The starting design is a 64-residue minibinder that lays two helices against a DUF3883 domain-containing protein from Allomuricauda.

Target: MKTIDFILTTDQFEHLEKAYPKKGNNADIGKKAVQIAKYYFNSIYENPKFEYNIDGVDLIVYSPNDRLEYEVKGTEDSGVAFHKLKVSSTNVHNKLVNGLTLLRICSIGNHTVQLHFMQYGEDFLLEPEARWTVKRVNAR

Starting binder: HERLPPEQAARLIRQARQVLRQMRQEAAQDSGADSERRARLREGQIEAIRRLFRKYGLPFDPNQ

Folding the sequences together gives this model.
Amino acid sequence: MKTIDFILTTDQFEHLEKAYPKKGNNADIGKKAVQIAKYYFNSIYENPKFEYNIDGVDLIVYSPNDRLEYEVKGTEDSGVAFHKLKVSSTNVHNKLVNGLTLLRICSIGNHTVQLHFMQYGEDFLLEPEARWTVKRVNAR
Amino acid sequence: HERLPPEQAARLIRQARQVLRQMRQEAAQDSGADSERRARLREGQIEAIRRLFRKYGLPFDPNQ
Repeated sequence: MKTIDFILTTDQFEHLEKAYPKKGNNADIGKKAVQIAKYYFNSIYENPKFEYNIDGVDLIVYSPNDRLEYEVKGTEDSGVAFHKLKVSSTNVHNKLVNGLTLLRICSIGNHTVQLHFMQYGEDFLLEPEARWTVKRVNAR
Repeated sequence: HERLPPEQAARLIRQARQVLRQMRQEAAQDSGADSERRARLREGQIEAIRRLFRKYGLPFDPNQ
């Protein structure tokens, strides 16, 4: 997998902590992850454009010559923490299996973070996770 | 030390220098009630960069 260390500026770090202050909260972690991805792409492309949540894709990045798509998953852990990575929909599952890049952003809450660009088959596999739905017994 | 391809090392060194330069500019302008808090943030930033450079065996000078 391609791994990038990224150094947040003091302003970027402060903005993330003020805008998304809830430590350990999945919603705030996810929002920080998307914002960190945007900081990174702004650091490597001139005037990139972004779209969000289009056809089950979390982040779309428009560079001058390309259109890049990512499923974005954040964590406060310093490692990839595969055991915490979940895919919640069949649509996202199918996109990942067919080549959608999983962008895993680690060390959220720190001044330096890691971006892991992961491909199905090379860097991860997807396994079904069993769960049971409680159904009402049908009365006649 | 963990290995880092030369192009990635160069990018990381450039990024660290840019961040440190911006940090010094902010410190020179810093005043008021938040100055101590922001000074602690900058200290944390320097320490995080130092740890990252140590991880890869890169020379670190917070004044460069």

The first helix follows the target's strand around Asp5, Phe6 and Ile7. The second also covers this strand and reaches the target's His111, Phe13 and the acidic Asp11 and Glu14. All structures and binding changes here are computed predictions, not measurements. Each candidate makes replacements in the reference, the best binder so far.

Does Glu26→Phe enhance binding? No, predicted binding falls sharply. Glu26, on the first helix, sits near the like charge of the target's Asp11. Phenylalanine removes that charge, but the candidate has no reliable pose, so contacts cannot explain the loss.

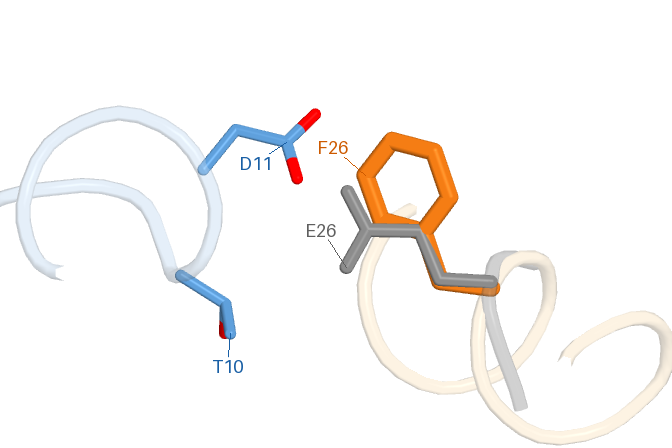
Glu26→Phe laid onto the earlier pose near the target's Thr10 and Asp11, with the old side chain gray, the new one orange and target residues blue. Here and below, any dashes link polar atoms that lie close in one sampled model; the text goes by what most predictions agree on, which may be fewer bonds.

How would you describe the impact of Arg11→Phe? Most likely positive in the prediction, and it becomes the reference. On the first helix, arginine hydrogen-bonds to the backbone of the target's Asp5. Phenylalanine instead rests against the target's Ile4, Tyr40 and Ile44, while the binder's Gln15 picks up a bond to the Asp5 backbone. This greasy patch probably prefers a nonpolar neighbor to a charged one.

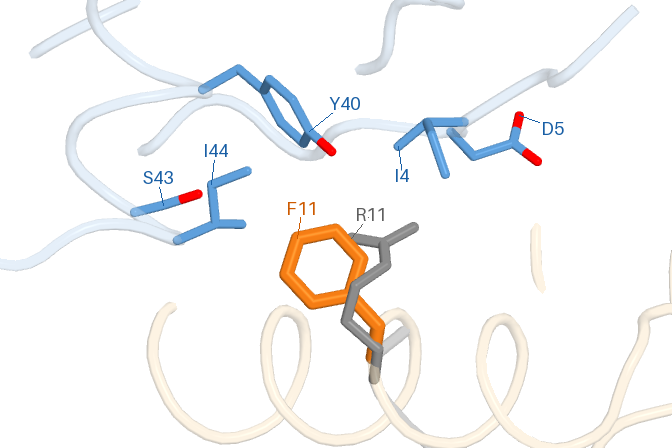
Arg11→Phe with the target's Ile4, Asp5, Tyr40 and Ile44.

Is it true that Leu41→Tyr leaves binding unaffected? No, binding is expected to drop steeply. Leucine, on the second helix, nestles against the target's Thr10, Phe13 and Glu14. Tyrosine trades this for a hydrogen bond to the target's Gly109 backbone, and the binder's Arg37 loses its salt bridge to Glu14. The larger, polar-tipped ring seems to disturb the helix's seating.

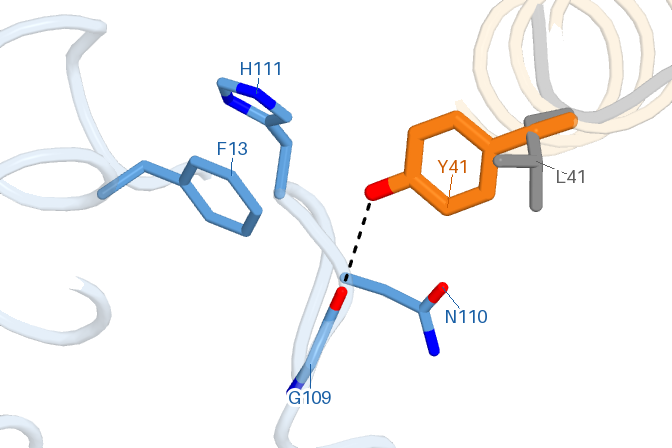
Leu41→Tyr, with the old binder laid onto the new pose, near the target's Phe13, Gly109 and His111.

How does Gln45→Met compare with the reference? It probably matches it in predicted binding, and is not kept. Glutamine, on the second helix, hydrogen-bonds to the target's His111 and Leu8 backbone. Methionine cannot make those bonds but lies against the target's Thr9, Thr10 and His111, apparently an even exchange.

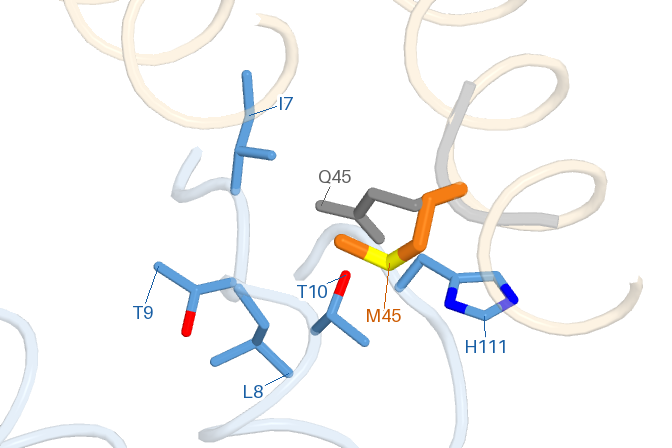
Gln45→Met with the target's Leu8, Thr9, Thr10 and His111.

Is Gln45→Tyr a gain-of-affinity replacement? No, modelled affinity is much lower. Tyrosine still touches the target's His111 but loses both of glutamine's hydrogen bonds. Farther away, the binder's Gln15 lets go of the target's Asp5, and Arg37 of Glu14. Since methionine gives up the same local bonds harmlessly, the rigid ring's bulk is the likelier problem.

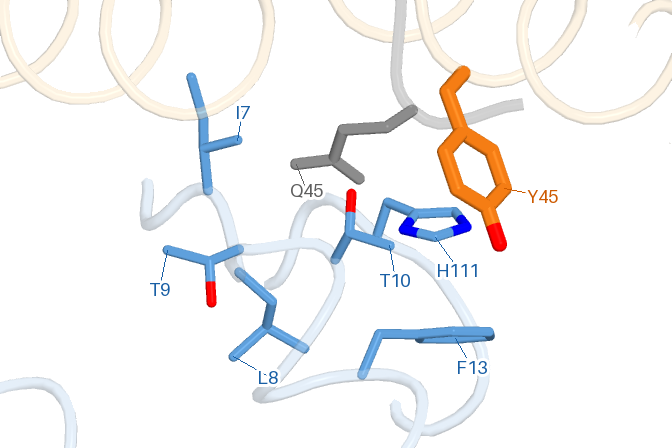
Gln45→Tyr with the target's Leu8, Phe13 and His111.

Would Gln15→Glu bind better or worse than the reference? Far worse, by prediction. Gln15, on the first helix, lies over the target's Phe6 and Ile7 and hydrogen-bonds to the Asp5 and Ile7 backbone. The candidate yields no trustworthy pose. Glutamate cannot donate a side-chain hydrogen bond and would put a negative charge near Asp5, either of which could be costly.

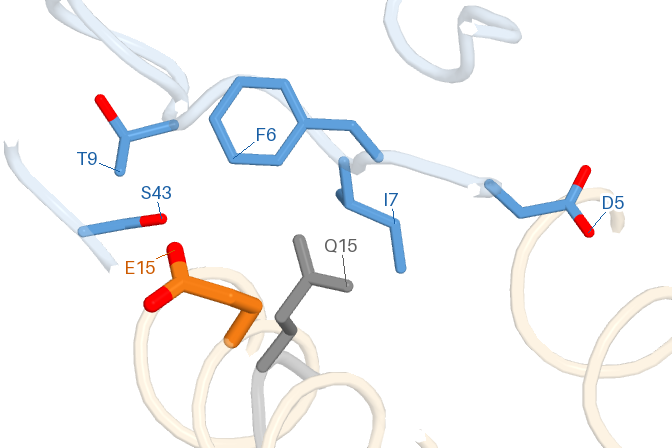
Gln15→Glu with the target's Asp5, Phe6 and Ile7.

Does Gln15→Asn + Gln45→Met enhance binding? Yes, predicted binding improves, and both replacements enter the reference. Asparagine gives up the bond to the target's Asp5 but keeps the Ile7 backbone bond and the packing on Phe6 and Ile7. Methionine again swaps hydrogen bonds for packing, and the binder's Phe11 now also reaches Phe6. Met45 alone was neutral, so the shorter amide appears to make the difference, at least alongside methionine.

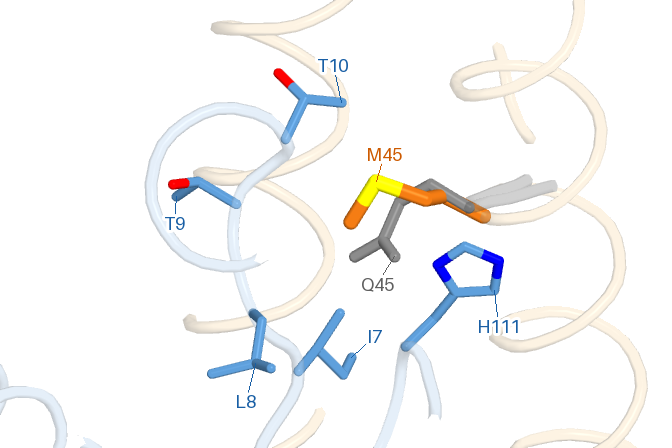
Gln45→Met, from the paired replacement, with the target's Thr9, Thr10 and His111.

What impact does Gly44→Ala have? Most likely a negligible one on computed binding, so glycine stays. This second-helix glycine only grazes the target's His111. Alanine's methyl group makes fuller contact, but apparently adds too little to matter.

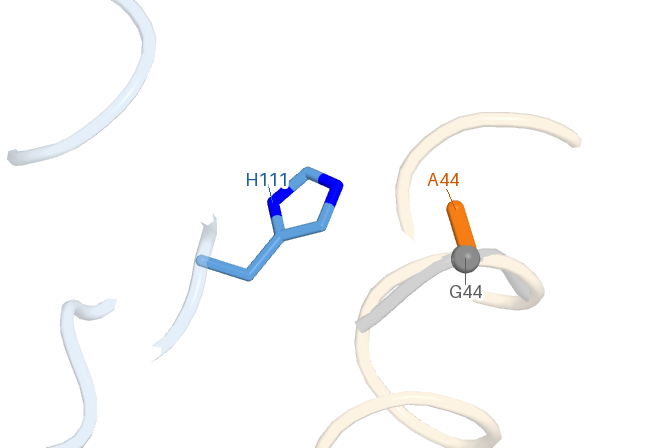
Gly44→Ala beside the target's His111.

Is it true that Met45→Ala leaves binding unaffected? No, predicted binding rises, and this becomes the reference. Alanine keeps the contact with the target's His111 and gives up Thr9 and Thr10. The binder's Ala48 leaves His111, while its Arg38 gains salt bridges to the target's Asp11 and Glu14. A small side chain may let the second helix settle where those charges can pair.

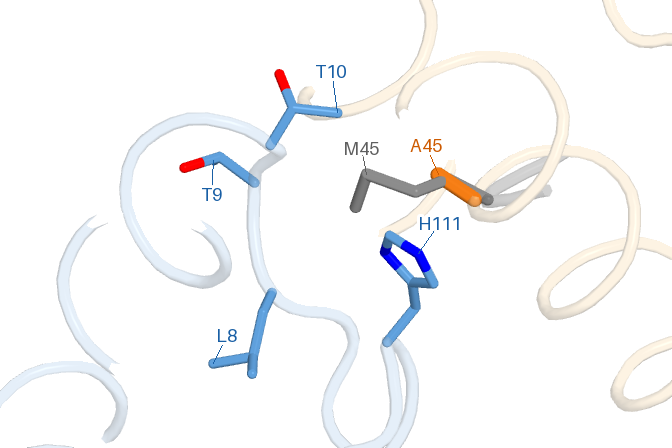
Met45→Ala with the target's Thr9, Thr10 and His111.

How does Gln8→Met + Met23→Ala compare with the reference? It probably underperforms in modelled binding. Both positions lie on the first helix. Residue 8 shifts from the target's Ile4 to Lys2, and residue 23 loses its hold on the target's Thr10, although the binder's Gln22 gains a hydrogen bond to Thr9. Lost packing could be responsible, but neither replacement is tested alone.

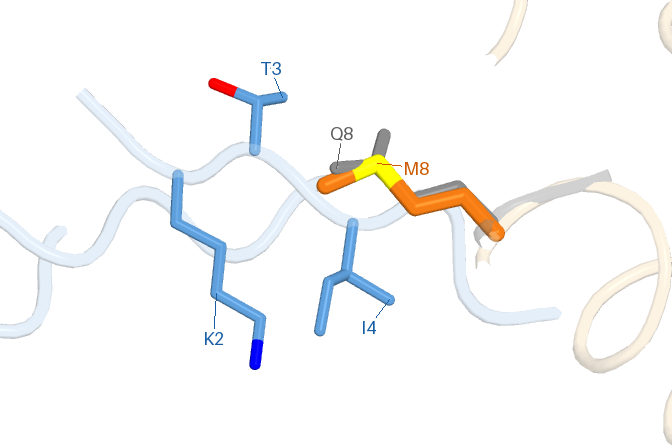
Gln8→Met with the target's Lys2, Thr3 and Ile4.

Is Arg42→His a gain-of-affinity replacement? No, predicted affinity is essentially unchanged, and the reference stands. On the second helix, arginine just brushes the target's Thr10, whereas histidine packs against it. The binder's Glu26 gains a hydrogen bond to Thr10, but its Arg38 loses the salt bridge to Asp11, so the changes may cancel.

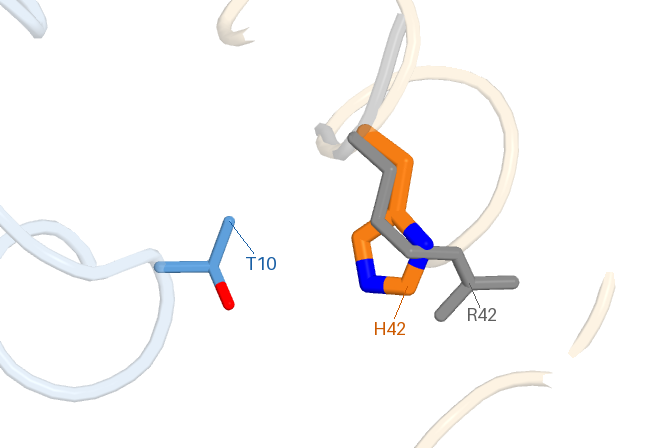
Arg42→His beside the target's Thr10.

Would Glu26→Thr + Arg38→Gln bind better or worse? Neither; predicted binding is about the same, and the pair is not kept. Threonine removes the like charge near the target's Asp11 and makes no lasting contact. Glutamine replaces salt bridges to the target's Asp11 and Glu14 with a hydrogen bond to Glu14. Less repulsion may offset less attraction, or these charges may simply count for little.

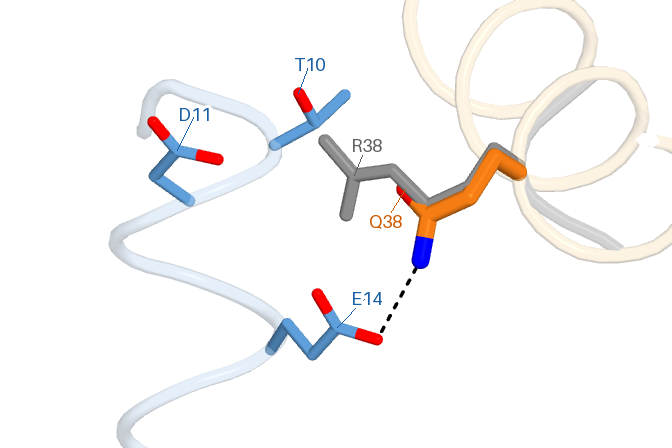
Arg38→Gln with the target's Thr10, Asp11 and Glu14.

Does Phe11→Leu enhance binding? No, computed binding is about the same, so phenylalanine remains. The ring touches the target's Ile4, Phe6, Tyr40 and Ile44, while leucine holds none of them steadily, and the binder's Leu12 gains contact with Asp5. The contacts do not explain this tolerance well. The earlier gain here may owe as much to removing arginine as to adding a ring.

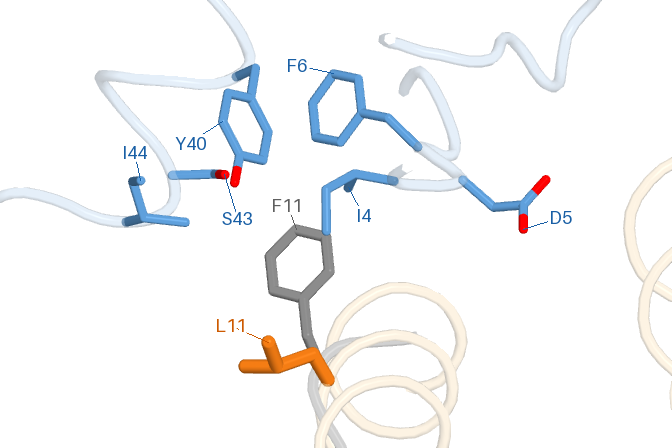
Phe11→Leu with the target's Ile4, Phe6, Tyr40 and Ile44.

How would you describe the impact of Phe11→Tyr + Val19→Gln? Strongly negative, the prediction suggests. Tyrosine keeps most of phenylalanine's packing, losing the target's Phe6 but hydrogen-bonding to Ser43. On the same helix, Val19 rests on the target's Ile7 and Thr9; glutamine keeps both and adds a bond to the Leu8 backbone. The extra hydrogen bonds do not rescue the pair, and this candidate alone cannot assign the loss.

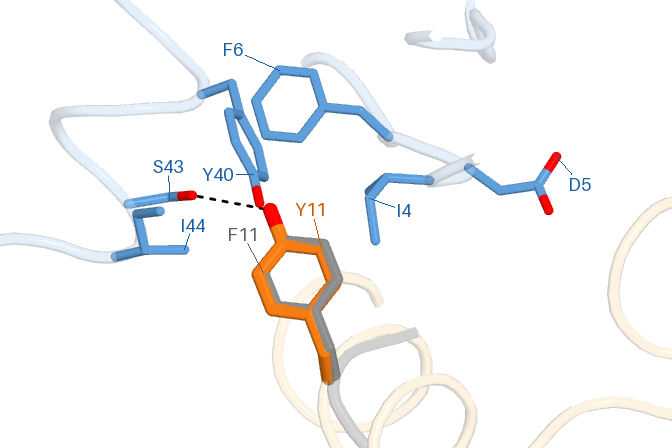
Phe11→Tyr with the target's Ile4, Tyr40, Ser43 and Ile44.

Is it true that Val19→Gln alone leaves binding unaffected? No, predicted binding drops sharply. Glutamine retains valine's partners and hydrogen-bonds to the target's Leu8 and Thr10 backbone, while the binder's Arg38 loses its bridge to Asp11. A long polar side chain probably fits poorly where compact valine covers the target's Ile7. This replacement is enough to account for the preceding loss, leaving tyrosine's effect unresolved.

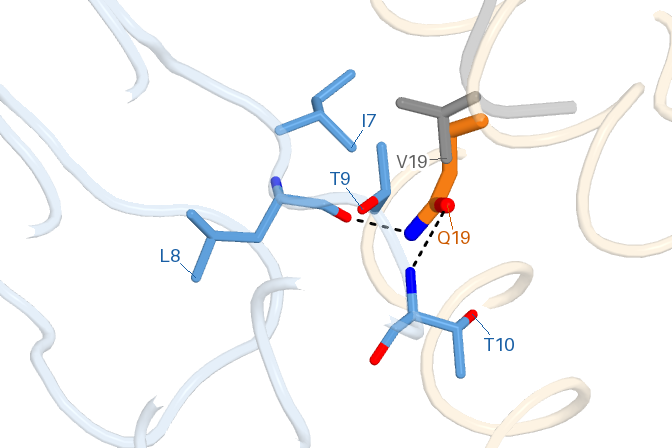
Val19→Gln with the target's Ile7, Leu8, Thr9 and Thr10.

How does Gly44→Ala compare with the reference now that residue 45 is alanine? It probably matches it in predicted binding, and is not adopted. Both side chains only skim the target's His111, and the binder's Gln22 slips off Thr9. The added methyl again seems to offer little.

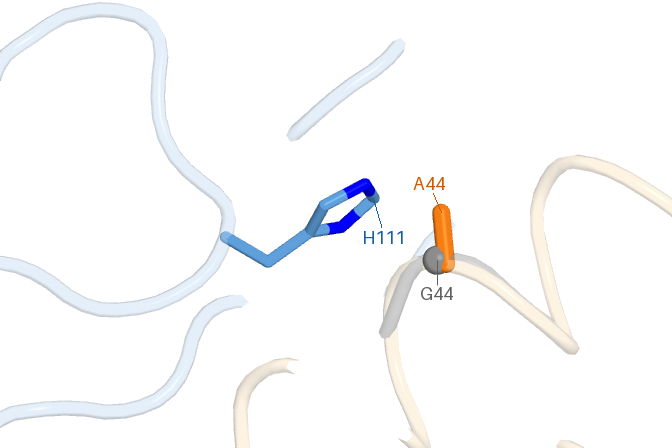
Gly44→Ala beside the target's His111.

The best design overall carries Arg11→Phe + Gln15→Asn + Gln45→Ala. It has a confidently modelled interface and is predicted to bind far better than the start.

Final binder: HERLPPEQAAFLIRNARQVLRQMRQEAAQDSGADSERRARLREGAIEAIRRLFRKYGLPFDPNQ

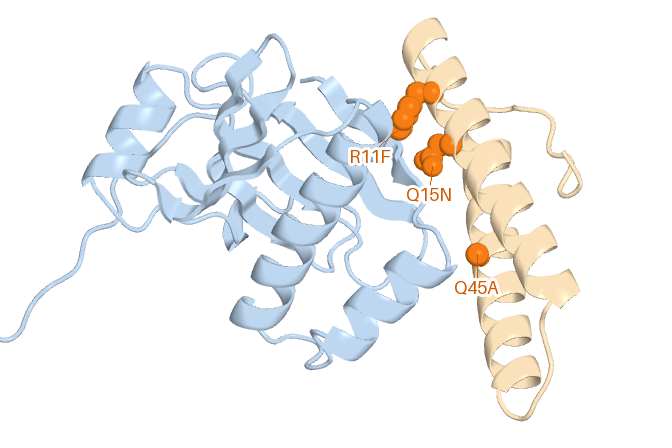
The whole final complex, with the target pale blue, the binder pale orange and the side chains that differ from the start as orange spheres.

The predictions favor a binder that covers the target's strand around Ile7 with compact side chains: Val19 against Ile7 and Thr9, and a short neutral amide, Asn15, bonded to the Ile7 backbone. The binder's Leu12, Ile49, Leu52 and Tyr56 also line this strand, though they go untested. Binder position 11 favors a nonpolar residue, phenylalanine or leucine, near the target's Ile4, Tyr40 and Ile44. Position 41 favors leucine over tyrosine against the target's Phe13, and position 45 does best with alanine beside His111.

The binder's Arg37 and Arg38 complement the target's acidic helix, though Arg38 can give way to glutamine when Glu26 also becomes threonine. The predictions disfavor the aromatic rings tried at binder positions 26, 41 and 45, glutamate at 15 and glutamine at 19. On this surface, a close fit appears to matter more than extra hydrogen bonds.